Design review of a minibinder against an Acinetobacter DUF4065 domain-containing protein

The site on this Acinetobacter DUF4065 domain-containing protein posed a mixed chemical problem: a binder had to cover aromatic side chains spread across helices and loops while accommodating the charged and polar groups between them. All structures and outcomes described here were computed, not measured.

Target sequence: MAYSALQVANRIIEKGREKGLYFTQMQLLKLVYIAHGWYLAVSDAPLINNQVEAWKYGPVISDLYQVVKVFGSEQIKGDLINNPVAFSDDAETVMDFVIRNYGSFSAFKLSEITHAPNTPWSETFNQDGGWAEVITNGAIQKHYRELYKQYFN

Starting binder, 70 residues: QSIKTIILEMILEALEKILEVAMIRLAYLEYLLITGDATESEKAVRKKFEATEKIYYQFLKIYEKEDAKQ

In silico complex, binder last:
Amino acid sequence: MAYSALQVANRIIEKGREKGLYFTQMQLLKLVYIAHGWYLAVSDAPLINNQVEAWKYGPVISDLYQVVKVFGSEQIKGDLINNPVAFSDDAETVMDFVIRNYGSFSAFKLSEITHAPNTPWSETFNQDGGWAEVITNGAIQKHYRELYKQYFN
Amino acid sequence: QSIKTIILEMILEALEKILEVAMIRLAYLEYLLITGDATESEKAVRKKFEATEKIYYQFLKIYEKEDAKQ
Repeated sequence: MAYSALQVANRIIEKGREKGLYFTQMQLLKLVYIAHGWYLAVSDAPLINNQVEAWKYGPVISDLYQVVKVFGSEQIKGDLINNPVAFSDDAETVMDFVIRNYGSFSAFKLSEITHAPNTPWSETFNQDGGWAEVITNGAIQKHYRELYKQYFN
Repeated sequence: QSIKTIILEMILEALEKILEVAMIRLAYLEYLLITGDATESEKAVRKKFEATEKIYYQFLKIYEKEDAKQ
């Protein structure tokens, strides 16, 4: 079952807070994207039901951006939603893995990771066609499956 | 960890914060472009981001060489 990007973002905030980590809007956008990628690789299903777009400086989940842009450069201290949902054990495990491995990176480093050459972003971004091309789940899954082989081989 | 390495880490952290602020501004300007409210200020912010990014990687190279000596 897929979740909203906002639900996933809120859960990542909760898990980060338990570890003394607080995220900016840009960190959060990238962490949700990365969690979606790993979930596609290990669960063969989307974590989020929102589209991922290829913006000039990396992938952006525009529906989530609409909510979190208000925070400017500040770390997000509170919850994003009033009624959090229950996540599957697989979704919880993937979010824990993402926070452990990526949660201490700056927004700059997370952006560099997600819009590097040979990423789903680089295969999708079209300088002539506009900023908002959709990065498909297939492209994201392929990339994170390749990373899975590197991490666990 | 040497004093030189500590100073380089502080410089890199400061540059990453500057780059993040620029990224947040660029994301908002990109949002305005997509929604049809685009402005001319994107060029100036982008130039500052790219210049700061170049400086960041110059210091990162120095840091990696100094760190390797330890």

The binder's first helix ran from target S106 and T24, met by E16 and E20, to target W55 and W131, met by E30 and I34. Its second helix gathered aromatic residues around target F108, and its E42 formed a salt bridge with target K56. Each candidate was built on and compared with the baseline, the best design up to that point.

The replacement F49Y added a hydroxyl to a second-helix ring that rested against target Y57 and F108. It was best thought of as roughly neutral for predicted binding, and the baseline stood. The tyrosine still touched target Y57 but no longer F108, suggesting that this particular contact with F108 was dispensable.

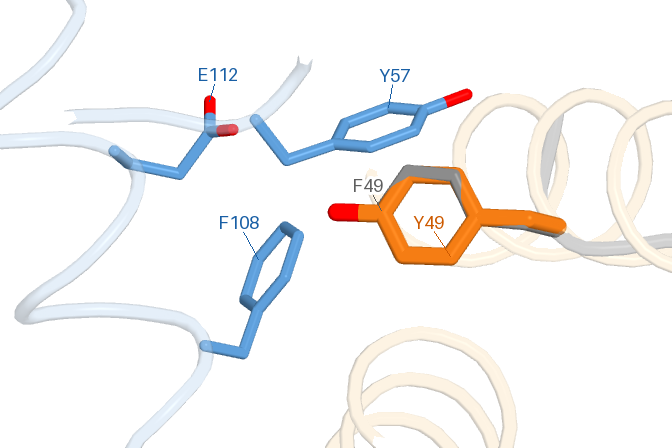
F49Y beside target Y57, F108 and E112, with the old side chain gray, the new one orange and target residues blue. Only one of the repeated predictions is pictured each time, with dashes for its possible hydrogen bonds; the text goes by what most predictions agree on, which may be fewer bonds.

A27Y and E30I came together in the first helix, where A27 lay against target Y65, and E30 touched target W55, K56 and W131 while hydrogen-bonding to the K56 backbone. The pair was expected to lower affinity sharply and was dropped. No reliable bound arrangement emerged. Crowding by the tyrosine and loss of the glutamate's bond were both plausible causes.

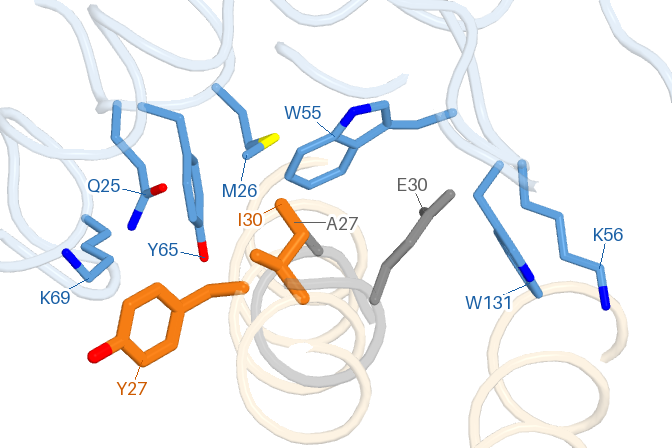
A27Y and E30I laid onto the earlier pose, near target W55, K56, Y65 and W131.

E30V alone exchanged that glutamate, bonded to the target K56 backbone, for a short, branched hydrophobe. Against the baseline, the candidate lost heavily on predicted affinity. It could not be placed on the target with confidence, perhaps because valine had neither the reach nor the hydrogen-bonding ability of glutamate.

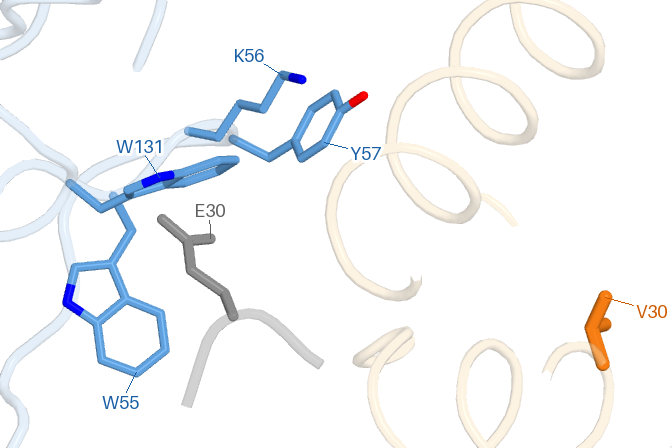
E30V laid onto the earlier pose, among target W55, K56, Y57 and W131.

L60K put a charge on the second helix, replacing a leucine with no consistent target contact. It amounted to an upgrade to predicted binding and entered the baseline. The lysine sat near target K109, a like charge, so the contacts did not explain the gain. A polar residue may simply have suited this position better.

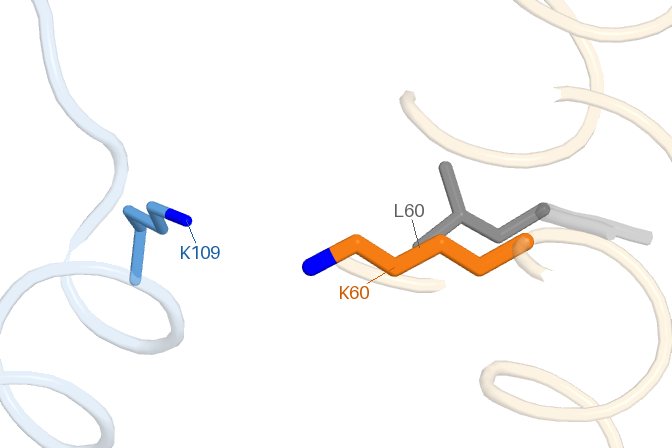
L60K shown with target K109.

E64R reversed a charge one turn farther along, where the glutamate had no lasting contact with the target. The replacement was expected to raise affinity and was carried forward with L60K. The arginine found no steady partner either, and binder M23 lost its contact with target A107. An effect on overall charge or helix stability was possible, but the interface offered no direct explanation.

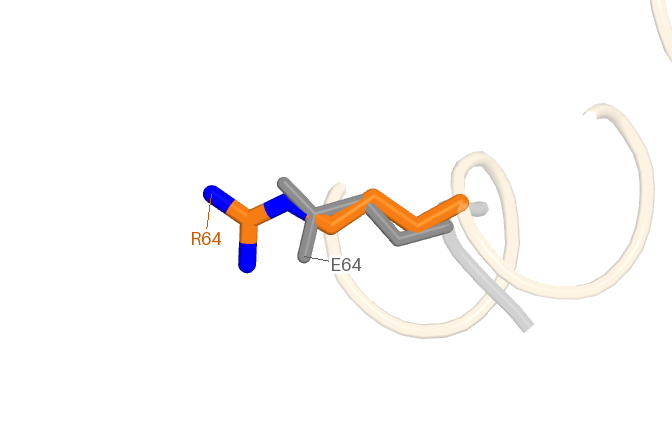
E64R, with no target residue close enough to be drawn.

Y28E and V45I changed one position on each helix. Binder Y28 had a backbone hydrogen bond to target Y65, while V45 had no regular target partner. Against the baseline, this candidate lost by a wide margin on computed affinity. The backbone bond survived and I45 stayed clear of the target, while binder I24 lost target Q25 and binder M23 regained target A107. The pairing left the responsibility of each replacement open.

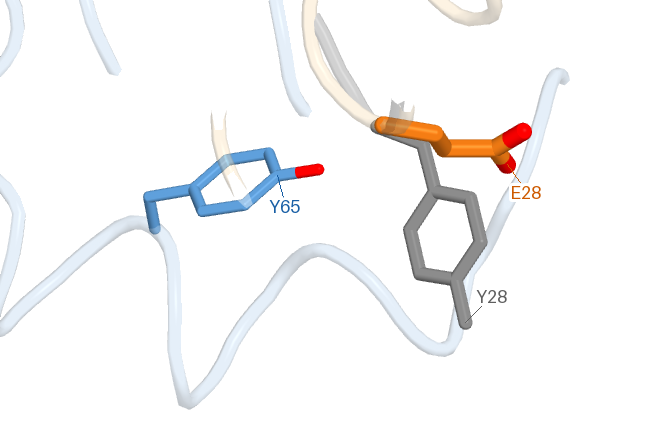
Y28E, from the candidate also carrying V45I, beside target Y65.

Y28E was then made alone, at the same position whose backbone bonded to target Y65. It was a large downgrade to predicted binding, so V45I was not needed for such a loss. E28 only grazed Y65. Binder I24, Y31 and I34 lost contact with target Q25, K69 and W131 respectively, although M23 regained target A107. The tyrosine may have helped seat the first helix as a whole.

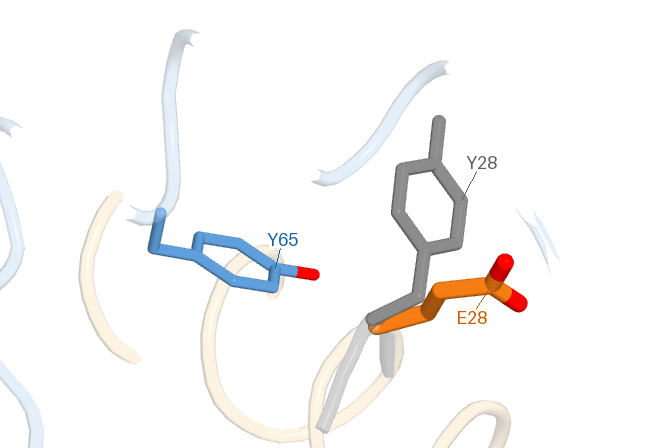
Y28E alone, beside target Y65.

Y28W substituted a larger aromatic ring at that position next to target Y65. It was expected to lower affinity greatly, and the tyrosine stayed. The backbone bond remained and binder M23 regained target A107, which did not account for the loss. With both an acid and another aromatic disfavored, the particular shape of tyrosine seemed to matter.

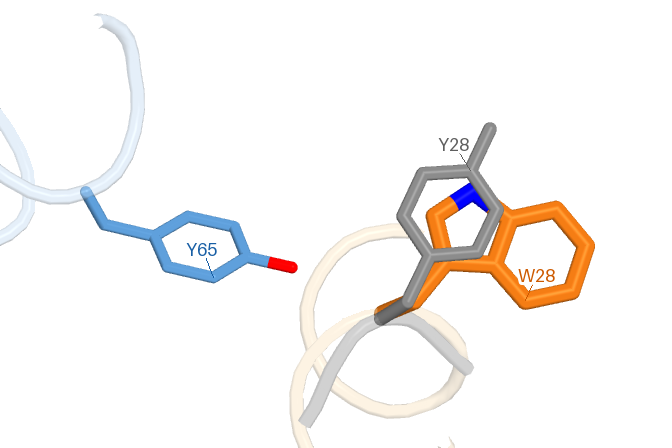
Y28W shown next to target Y65.

E20W and L33N altered separate stretches of the first helix. E20 had hydrogen-bonded to target T24 and touched both T24 and A107, while L33 leaned on target W131. The candidate fell far behind the baseline on predicted affinity and had no dependable bound pose. Either a bulky ring in a polar contact or an amide in a hydrophobic one could have been responsible.

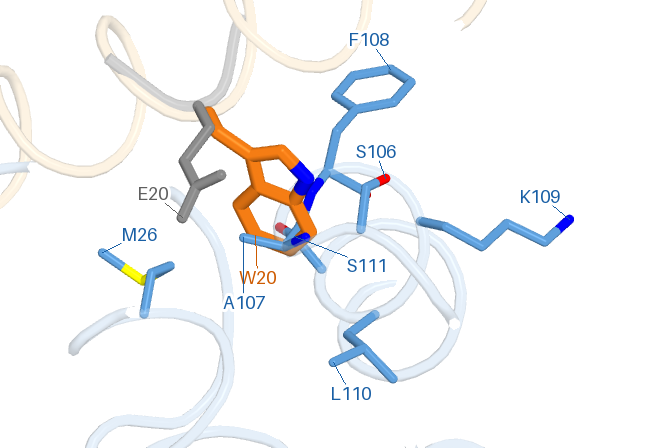
E20W laid onto the earlier pose, near target M26 and the stretch from S106 to S111.

E20D kept the charge but shortened the side chain that reached target T24 by a methylene. It counted as a downgrade to modelled binding and was set aside. The aspartate bonded instead to the backbone of target A107 and F108. Binder M23 and A27 picked up target A107 and M26 respectively, but E16 lost its packing against target S106, and E30 and L33 lost theirs against target W131. The shorter acid probably shifted the helix in finding new partners.

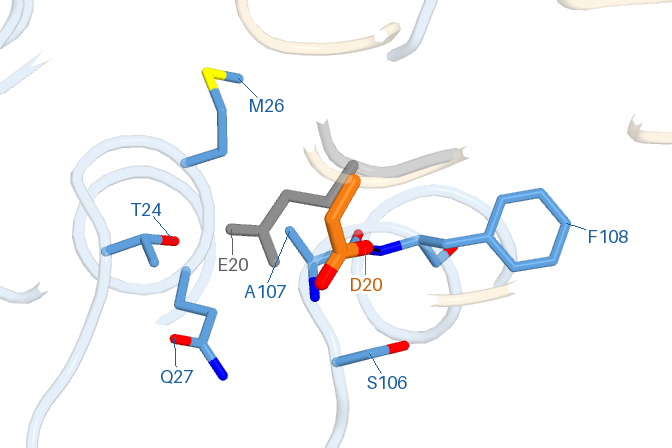
E20D with target T24, M26, Q27, S106, A107 and F108.

Y57N was combined with K60L on the second helix. Binder Y57 had lain against target F108 and E112 and hydrogen-bonded to E112, while K60 sat near target K109. Together they were expected to lower affinity, and neither was kept. Neither new residue held a steady target contact. Losing the tyrosine was a plausible cost, but K60L also undid an earlier gain, so the effects could not be separated.

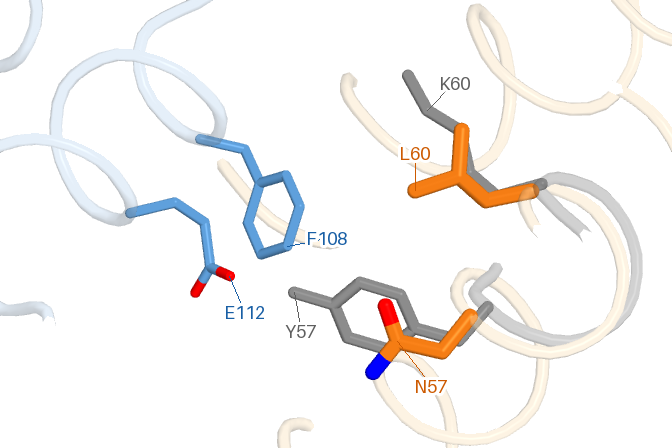
Y57N and K60L with target F108 and E112.

E30I was next made by itself. In this baseline, the glutamate fitted among target W55, K56 and W131, hydrogen-bonding to the K56 backbone and to W131. Against the baseline, the candidate lost badly on predicted affinity. Isoleucine touched target W55, Y57 and W131 but could not form those bonds, and binder E16, I34 and F49 lost packing against target S106, A132 and Y57 respectively. As with valine, hydrophobic contact apparently could not stand in for polar anchoring, even in such aromatic surroundings.

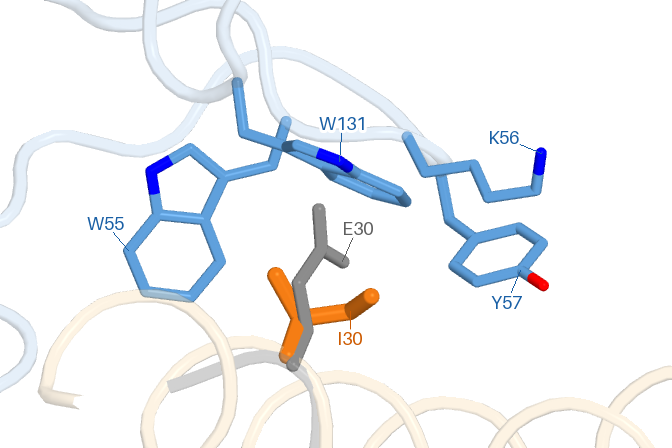
E30I among target W55, K56, Y57 and W131.

I34M and Y57T replaced a first-helix isoleucine touching target W55, W131 and A132 and the tyrosine that met target F108 and E112. The combination was a major downgrade to predicted binding. Methionine kept the tryptophans but lost A132, threonine made no lasting contact, and binder Y31 came off target W55. Thinner packing on both helices may have contributed, though neither replacement was isolated.

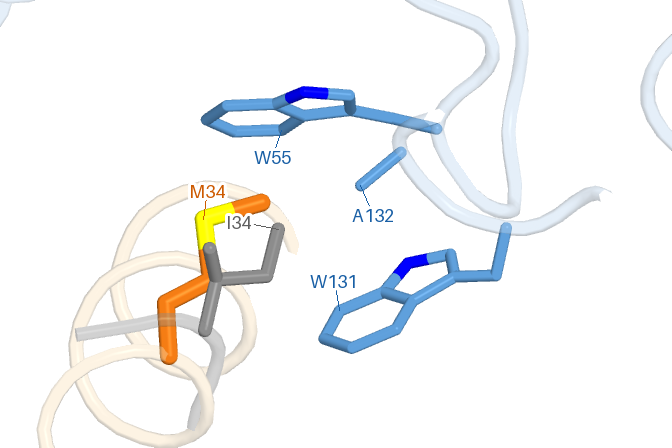
I34M with target W55, W131 and A132.

M23Y placed a ring in the first helix where methionine had nestled against target M26, F108 and S111. It was expected to lower affinity steeply. The tyrosine touched target M26, K30, Y57, A107 and S111 and hydrogen-bonded to K30, but gave up F108. Binder A27 gained target M26, while E16 and E20 lost packing against target S106 and T24 respectively. The rigid ring probably won its new contacts by disturbing the surrounding fit.

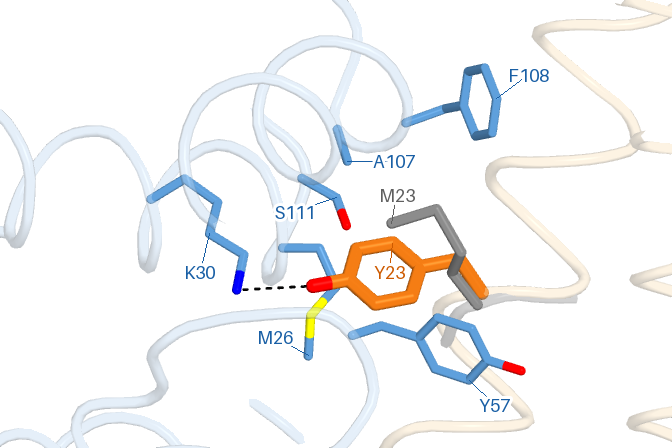
M23Y among target M26, K30, Y57, A107, F108 and S111.

M23F and E30L changed both the methionine beside target F108 and the glutamate bonded to target K56 and W131. This candidate trailed the baseline by a long way on computed affinity. Its placement was too uncertain to read contacts from. The result fitted the earlier losses from a ring at binder position 23 and hydrophobes at 30, without showing which dominated.

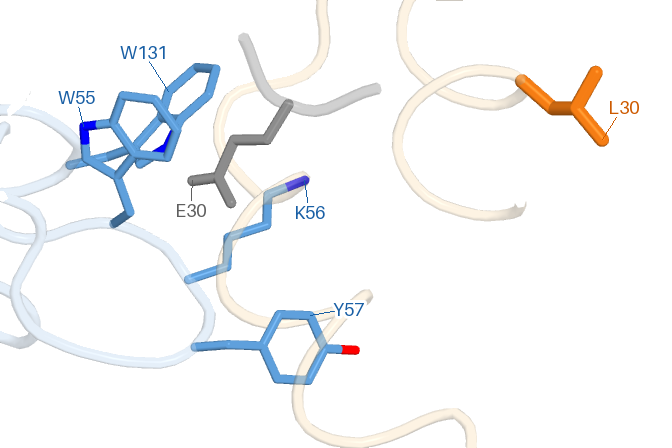
E30L laid onto the earlier pose, with target W55, K56, Y57 and W131.

Y57W enlarged the binder ring that touched target F108 and hydrogen-bonded to target E112. It was a downgrade to predicted binding. Tryptophan still lay against both residues but lacked the bond, and a new salt bridge between binder E16 and target K109 did not make up the difference. Tyrosine's value likely lay in supplying a ring and a well-placed hydroxyl together, which asparagine and threonine could not do either.

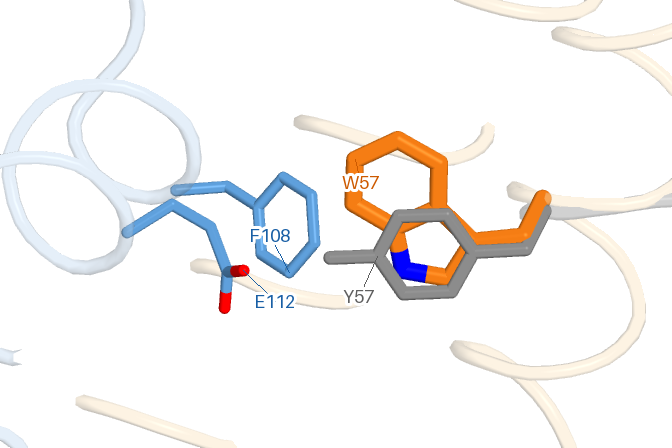
Y57W beside target F108 and E112.

Q1M and K43E changed the binder's N-terminal loop residue and a second-helix lysine, neither in steady contact with the target. The pair was expected to raise affinity, and both joined the baseline. The new residues also stayed out of the interface, leaving the gain unexplained by contacts and attributable to neither alone.

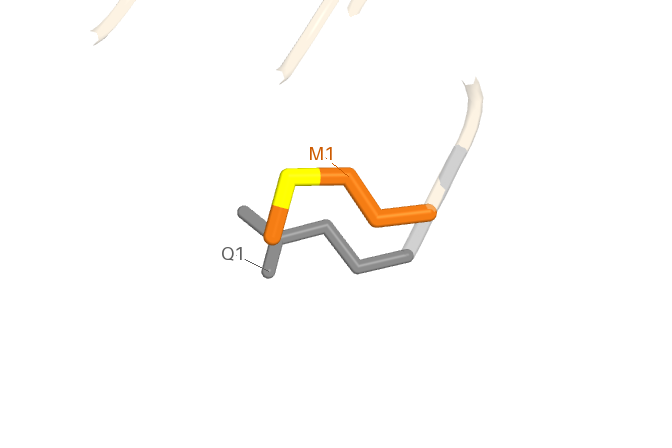
Q1M, with no target residue near enough to be drawn.

M23T put a short, branched side chain in place of the methionine that reached target M26, F108 and S111. Against the baseline, it lost on predicted affinity and was not kept. Threonine only brushed those residues and target A107. Binder E20 lost packing against target T24, and I24 against target M26 and G72. Threonine seemed too short for a space where tyrosine had seemed too bulky.

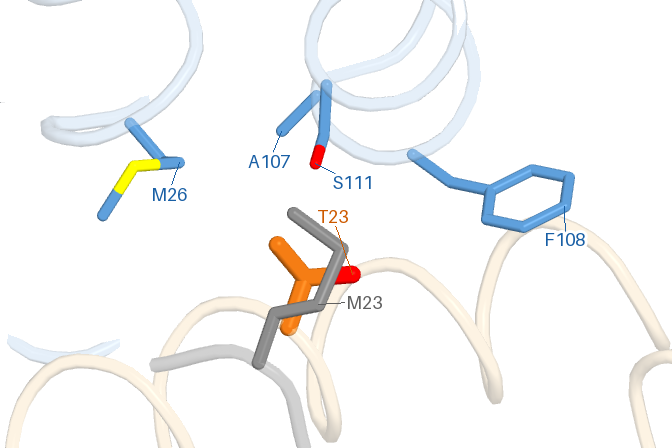
M23T with target M26, A107, F108 and S111.

The best design overall carried Q1M, K43E, L60K and E64R. It was predicted to bind far better than the starting binder, with a confidently modelled interface.

Final sequence: MSIKTIILEMILEALEKILEVAMIRLAYLEYLLITGDATESEEAVRKKFEATEKIYYQFKKIYRKEDAKQ

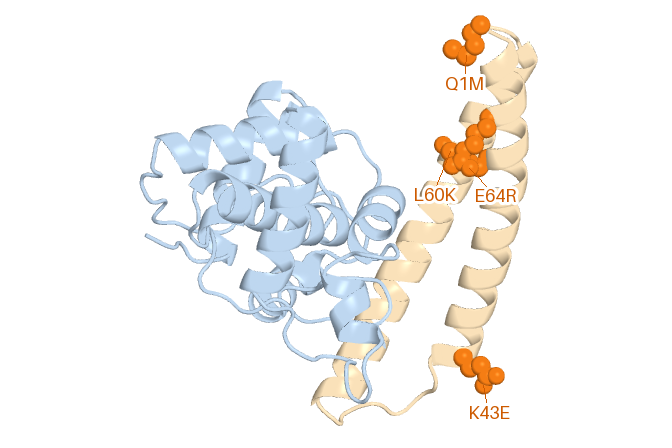
The whole final complex, with the target pale blue, the binder pale orange and the side chains that differ from the start as orange spheres.

The predictions favored keeping the interface residues of the starting binder. On the first helix, that meant a full-length glutamate at 20 to reach target T24, a flexible methionine at 23 against target M26, F108 and S111, tyrosine at 28, and glutamate at 30 to bond with target K56 and W131. Binder A27 and Y31 met target Y65, and hydrophobic L33 and I34 covered target W131, though none of these was varied alone. On the second helix, they favored tyrosine at 57, bridging target F108 and E112, and accepted phenylalanine or tyrosine at 49.

They argued against hydrophobes at binder position 30, a shorter acid at 20, a bulky ring or short side chain at 23, an acid at 28, and tryptophan at 28 or 57. Every predicted gain came from positions outside the packed interface and included a change of charge, so the favored course was to preserve the fitted contacts and vary the binder's surface around them.